Designing a nanobody against the RRM domain of zinc finger protein 638

The target is the RRM domain of mouse zinc finger protein 638.

Target sequence: SVVFISNLPNKGYSTEEIYNLAKPFGALKDILVLSSHKKAYIEINKKSADSMVKFYTCFPISMDGNQLSISMAPE

Starting nanobody, numbered sequentially rather than by an antibody scheme: EVQLVESGGGLVQPGRSLTLSCAASGFTSSIESAGWYRQAPGKQRELVAAIADRVTRFADSVKGRFTISRDNAKNSIYLQMNSLRPEDTALYYCAANDEDLSNGLYWGQGTQVTVSS

This is the structural model for those sequences.
């Protein structure tokens, strides 16, 4: 499954910081960071994706004052 | 039917420690994730710490000073607050969801923590 992250700040983050948002939920299959669009996509197994989205929906996280939007990408 | 009850707040001196407890009841399934929020007078409520099975998160202002844990057998969540500072003064709220996430977060009524000389 793919998790979609948006509302990333203009700067002040790294690919490693994006990776670390998902790493505690399971092993990532792939990561794509679209810096110019302030978006990222994380491919991870379905169970881990479901857990990640549920957690950040209930307990939102911010980077540099930007509250991130974290959701399941359309399949 | 679902209730979250915070306890352990009080008046303490700077540099001291407190443990907050949140007892949950009325959940039809186990708590999936939980956290602590705080709100100081005239300020917006902010996330302090959150925990799920394999994950913890902390606000930057409390990292290294606060820890969070849970006891699934007792449906309880704990916030250990060390090295308390006057800026930690706030009403602290417990929040939790169950495995049926569609119901969102349940909230407690809050417990006051006051850090003052």
């Amino acid at each position: 499954s793919v998790v979609f992250i948006s509302n990333l700040p203009n700067k002040g983050y790294s690919t490693e910081e994006i990776y670390n948002l998902a790493k505690p939920f399971g092993a990532l299959k792939d990561i794509l960071v679209l810096s110019s669009h302030k978006k990222a996509y994380i491919e991870i197994n379905k169970k881990s994706a479901d857990s990640m989205v549920k957690f950040y929906t209930c307990f939102p996280i911010s980077m540099d004052g930007n509250q991130l939007s974290i959701s399941m990408a359309p399949e | 039917e679902v209730q979250l009850v915070e306890s352990g707040g009080g008046l303490v001196q700077p540099g001291r420690s407190l443990t907050l407890s949140c007892a949950a009841s009325g959940f039809t399934s186990s708590i999936e994730s939980a956290g602590w929020y705080r709100q100081a007078p005239g300020k917006q409520r902010e996330l302090v710490a959150a925990i799920a099975d394999r994950v913890t998160r902390f606000a930057d202002s409390v990292k290294g000073r606060f820890t969070i844990s849970r006891d699934n057998a007792k449906n309880s969540i704990y916030l250990q607050m060390n090295s308390l500072r006057p800026e930690d003064t706030a009403l602290y709220y417990c929040a939790a969801n169950d495995e049926d996430l569609s119901n969102g977060l349940y909230w407690g009524q809050g417990t006051q923590v006051t850090v003052s000389s």

Every structure and outcome here comes from computed predictions of the interface, with nothing measured.

1. Q: What does F58Y/E99D/N103T, written here as F58->Y/E99->D/N103->T, do to the starting binder? A: It is predicted to be harmless but no help, so the start remains the current lead. Binder positions 58 in CDR2 and 103 in CDR3 make no lasting target contact before or after, and either acid at 99 only grazes target K54.

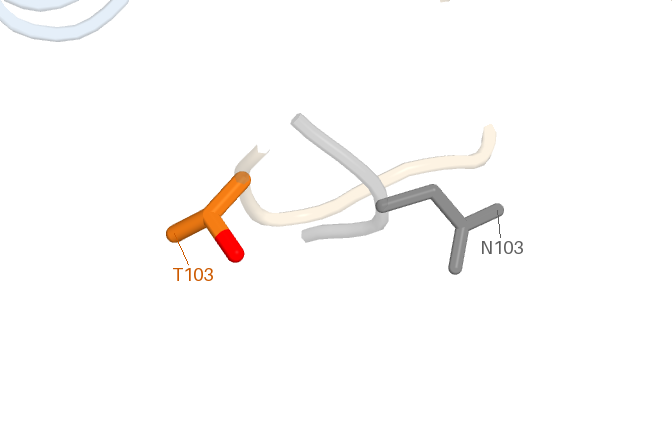
N103->T, with the old binder laid onto the new pose, the old side chain gray and the new one orange; target residues, blue elsewhere, are too distant to be drawn. Dashes in these pictures mark polar contacts in a single prediction; a bond that most other predictions lack is treated as absent in the text.

2. Q: How does A52->L/E99->D fare? A: Predicted binding is about the same, and the current lead stays. In CDR2, the larger leucine rests on target F55 just as alanine does, while D99 loses a faint contact with target K54.

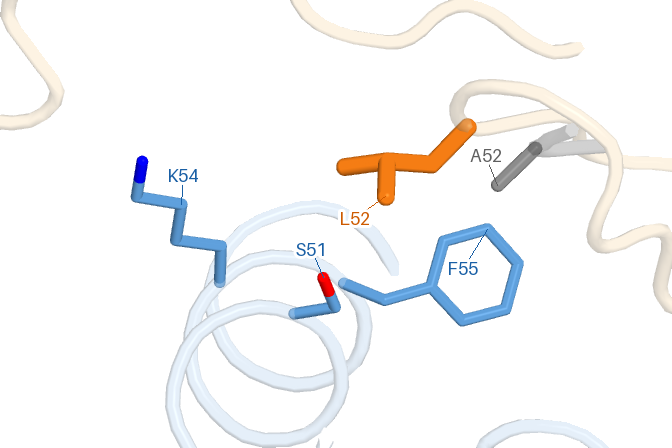
A52->L beside target S51, K54 and F55.

3. Q: What follows from S30->P/L101->E? A: Predicted binding hardly changes, and neither mutation is kept. Position 30 in CDR1 stays out of the interface. In CDR3, L101 lies against target K54, whereas glutamate only brushes it and forms no salt bridge despite its opposite charge.

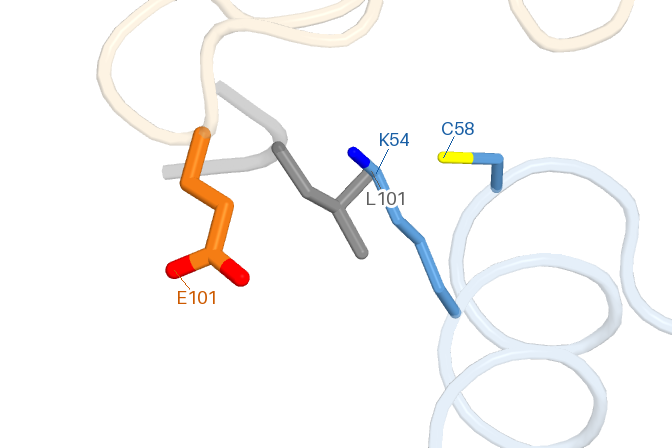
L101->E beside target K54 and C58.

4. Q: What about A34->G/I51->P/N97->D, with a mutation in each CDR? A: This mutant is predicted to be harmful and is dropped. In the current lead, A34 and I51 graze target F59 and F55 respectively, and N97 rests on target C58. The mutant cannot be placed reliably; glycine and proline may disturb the binder's backbone, but no mutation can be singled out.

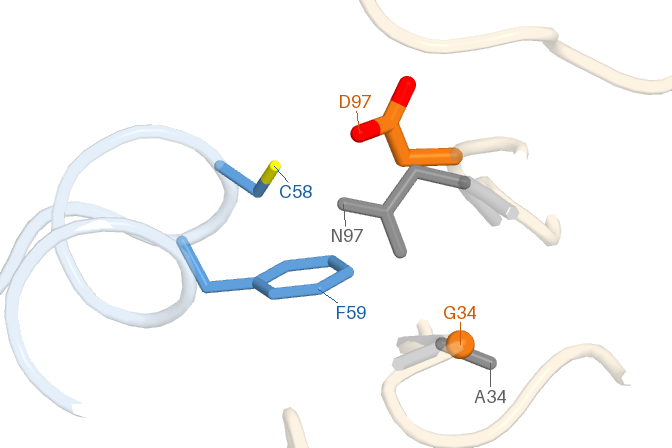
N97->D and A34->G, laid onto the earlier design's pose, with target C58 and F59.

5. Q: What happens with A52->L/N103->T? A: The pair is predicted to boost binding and becomes the current lead. L52 now reaches target K54 as well as F55, and T103 settles against target T57. Binder R57 gains a hydrogen bond to the backbone of target F59, and N97 one to target K54, although binder S33 and V55 lose some packing. Both mutations appeared earlier in neutral mutants, so their added nonpolar surface may help only in combination.

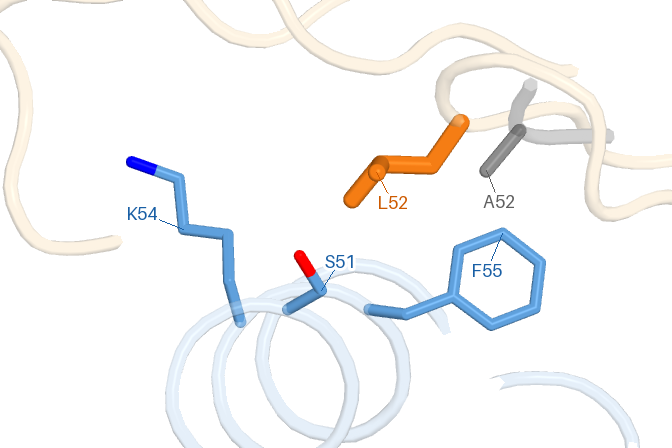
A52->L with target S51, K54 and F55.

6. Q: How does G35->N/L101->Y/L105->T compare with the current lead? A: Predicted binding is far weaker, and the mutant is discarded. Beforehand, G35 grazes target F59, L101 makes a backbone hydrogen bond to target K54, and L105 in CDR3 covers target C58 and F59. The mutant has no dependable pose, though a smaller, more polar threonine may cover that hydrophobic patch poorly.

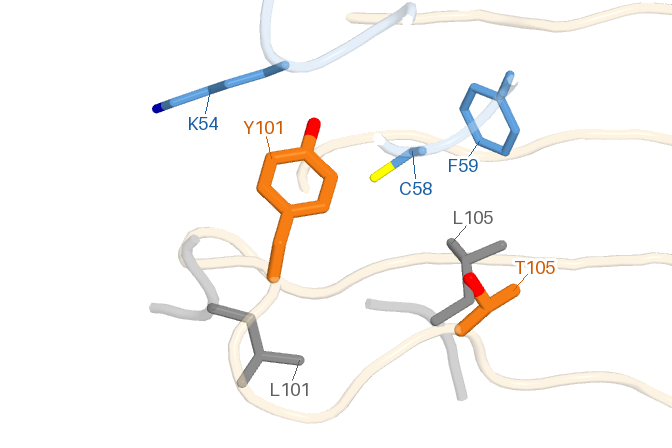
L101->Y and L105->T with target K54, C58 and F59.

7. Q: What is the effect of S33->L/I51->W? A: It is predicted to diminish binding and is not kept. S33 in CDR1 lightly touches target C58 and F59, and I51 in CDR2 skims target F55. The bulkier replacements may not fit, but their placement is too uncertain to tell.

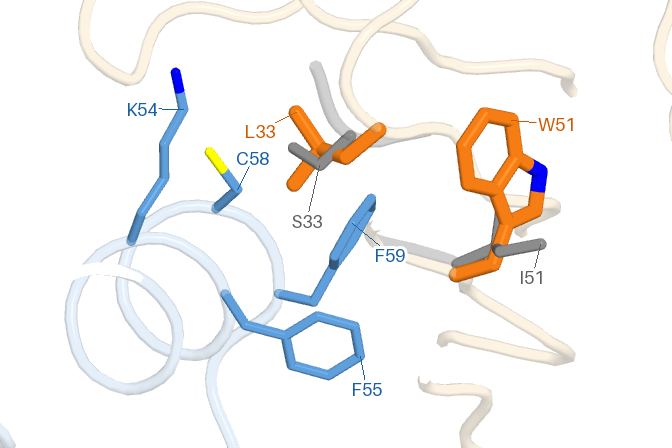
S33->L and I51->W with target K54, F55, C58 and F59.

8. Q: What does S33->V/E99->D/D100->E do? A: It is predicted to be helpful, and all three mutations carry forward. V33 packs against target F55, C58 and F59, while neither CDR3 acid holds a steady contact. Binder L52 also picks up target S51, and N97 leaves target C58. A compact hydrophobic valine on a nonpolar patch is a plausible cause, though it is never tested alone.

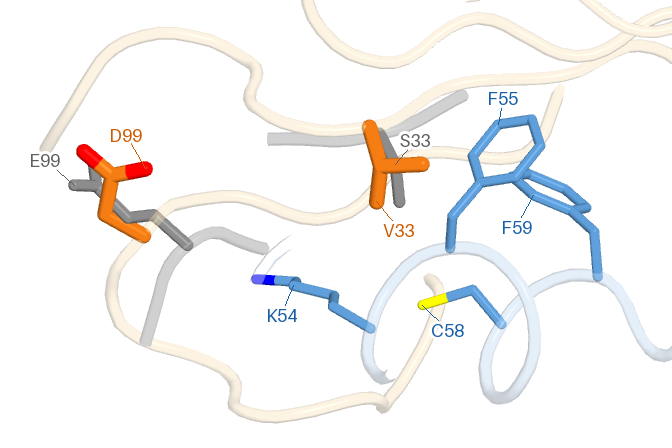
S33->V and E99->D with target K54, F55, C58 and F59.

9. Q: How does E32->D/G104->N fare? A: Predicted binding is stronger, making this the current lead. In CDR1, the shorter D32 keeps the salt bridge to target K54 but no longer packs against it; position 104 in CDR3 has no stable contact either way. Binder V33 and T103 now meet target K54, and T103 also reaches target C58. Meanwhile V33 gives up target F55 and C58, and L52 leaves target S51. The gain may come from this resettling around the lysine.

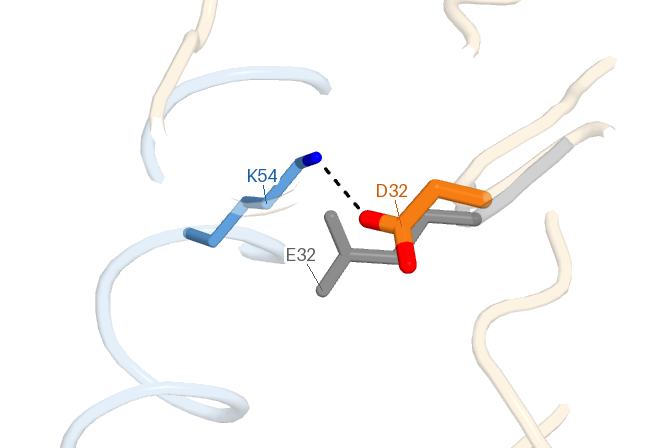
E32->D beside target K54.

10. Q: What comes of T103->N/L105->F, both in CDR3? A: The pair is predicted to diminish binding sharply, so the current lead stands. T103 lies against target K54, T57 and C58, but asparagine holds none of them. F105 retains leucine's partners, target C58 and F59. Hydrogen bonds from binder N97, D99 and S102 to target K54 vanish, suggesting that either mutation, or both, shifts the loop.

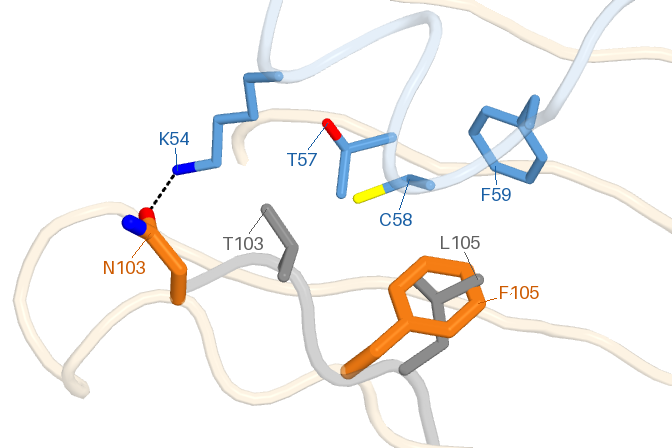
L105->F and T103->N with target K54, T57, C58 and F59.

11. Q: What about A34->M/A50->M/L105->K? A: This mutant is predicted to be very harmful and is set aside. In the current lead, A34 grazes target F59, A50 in CDR2 nestles against target F55 and F59, and L105 covers target C58 and F59. No trustworthy pose emerges, so crowding by methionine and a charge on the hydrophobic patch are only possible explanations.

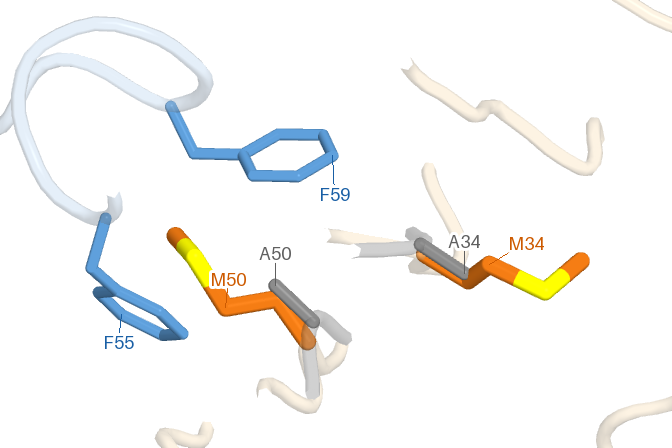
A50->M and A34->M with target F55 and F59.

12. Q: What happens with G35->Y/L52->K/S102->G? A: Predicted binding is much weaker, and nothing is kept. Beforehand, G35 skims target F59, L52 rests on target K54 and F55, and S102 in CDR3 makes a backbone hydrogen bond to target K54. Tyrosine may lack room and lysine may repel target K54, but the mutant cannot be positioned well enough to check.

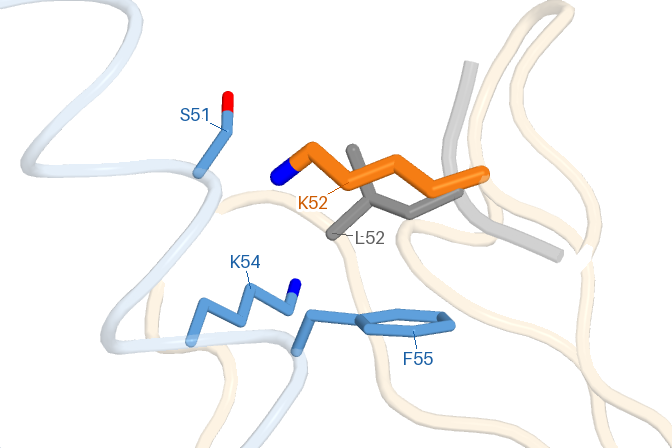
L52->K, laid onto the earlier design's pose, with target S51, K54 and F55.

13. Q: How does D32->K/L105->I compare? A: It is predicted to diminish binding greatly and is dropped. Reversing the charge at 32 removes the salt bridge to target K54, which also loses its packing with binder T103. I105 keeps target C58 but misses F59, perhaps because isoleucine branches closer to the backbone. Either loss could matter.

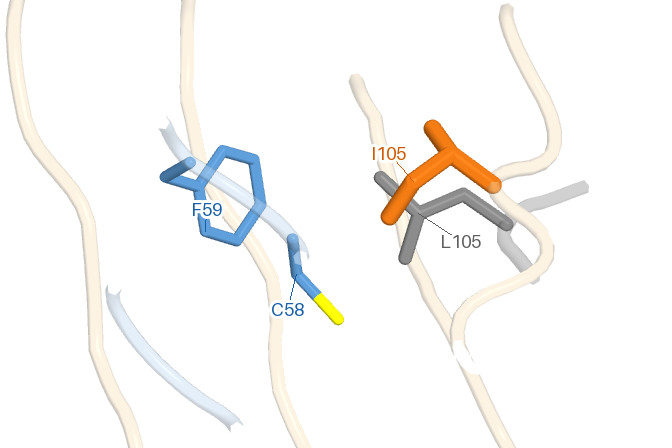
L105->I beside target C58 and F59.

14. Q: What is the effect of L52->A/T103->D? A: Predicted binding is far weaker, leaving the current lead in place. Alanine still meets target F55 but falls short of K54, and aspartate keeps target T57 while losing K54 and C58. As in mutant 5, nonpolar packing from these two positions seems to matter, though their shares cannot be separated.

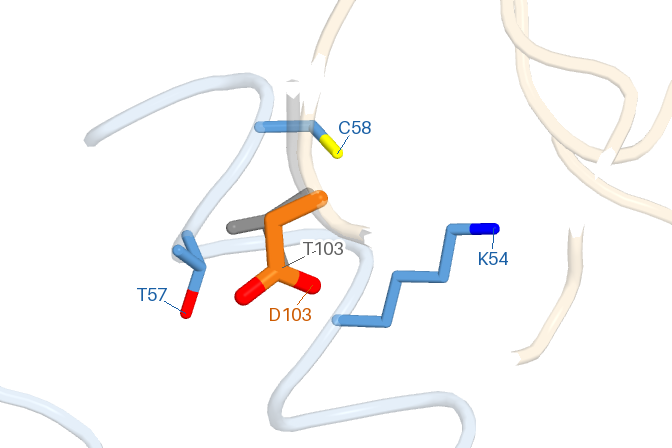
T103->D beside target K54, T57 and C58.

15. Q: What does L52->R/R57->L do in CDR2? A: The swap is predicted to be very harmful and is not adopted. R52 preserves packing on target K54 and F55 and hydrogen-bonds to target S51, but brings a positive charge near that lysine. L57 keeps target F55 while losing target I61 and the hydrogen bonds to the backbone of target F59 and P60, which its side chain cannot make. Repulsion and lost anchoring may both contribute.

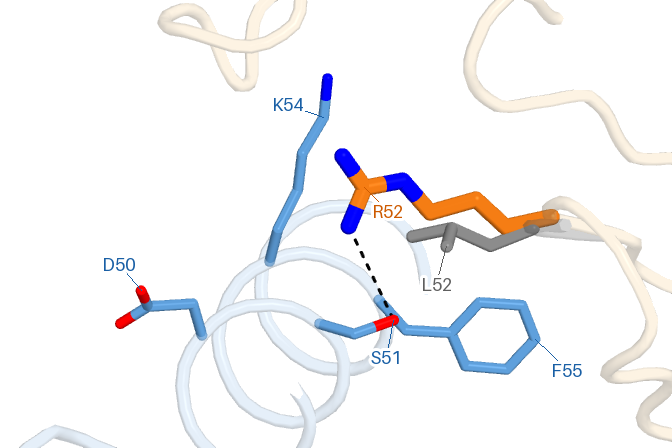
L52->R beside target D50, S51, K54 and F55.

16. Q: What follows from A34->I/G35->Y in CDR1? A: Predicted binding is much weaker, and the current lead is retained. Both small residues make only glancing contact with target F59, and the mutant yields no reliable pose. Larger side chains may crowd the interface or the binder's own core, although no contacts confirm this.

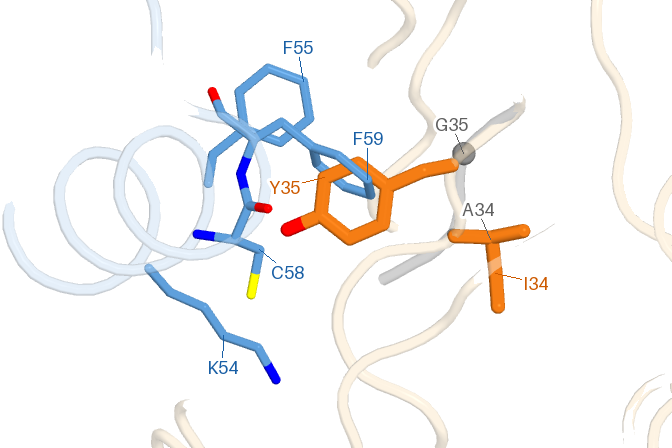
G35->Y and A34->I, laid onto the earlier design's pose, with target K54, F55, C58 and F59.

The best design overall is mutant 9, which carries E32->D/S33->V/A52->L/E99->D/D100->E/N103->T/G104->N. Its predicted binding is far stronger than that of the start, and its interface is modelled with moderate confidence.

Final sequence: EVQLVESGGGLVQPGRSLTLSCAASGFTSSIDVAGWYRQAPGKQRELVAAILDRVTRFADSVKGRFTISRDNAKNSIYLQMNSLRPEDTALYYCAANDDELSTNLYWGQGTQVTVSS

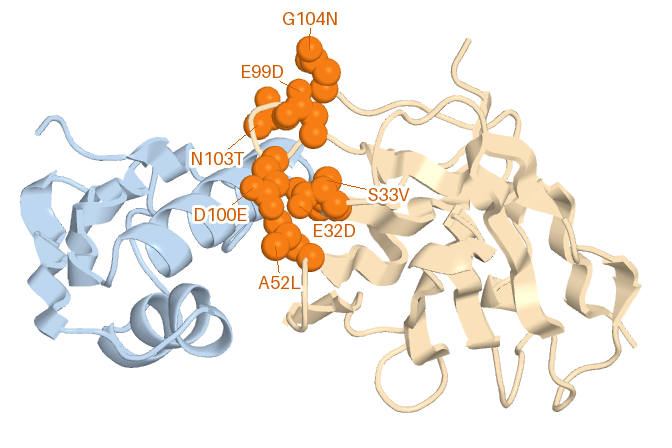
The whole final complex, with the target pale blue, the binder pale orange and side chains that differ from the start as orange spheres.

The predictions favor a binder that covers target F55, C58 and F59 with well-fitted hydrophobic side chains. Binder V33, A50, L52 and L105 do this, joined by framework Y37 and L47, while V55 rests on target P24 and F25. They also favor surrounding target K54, with an acid at binder position 32, packing from V33, L52 and T103, a hydrogen bond from N97, and backbone hydrogen bonds from D99 and S102. Threonine at 103 also reaches target T57 and C58, and arginine at 57 combines packing with hydrogen bonds to the target's backbone.

The predictions disfavor positive charge at binder positions 32 and 52, loss of R57, asparagine or aspartate in place of T103, and the replacements tried for L105. Mutants that alter A34, G35, A50 or I51 also fare poorly, so those residues are best left alone. Every mutant combines several mutations, so each of these preferences remains an inference.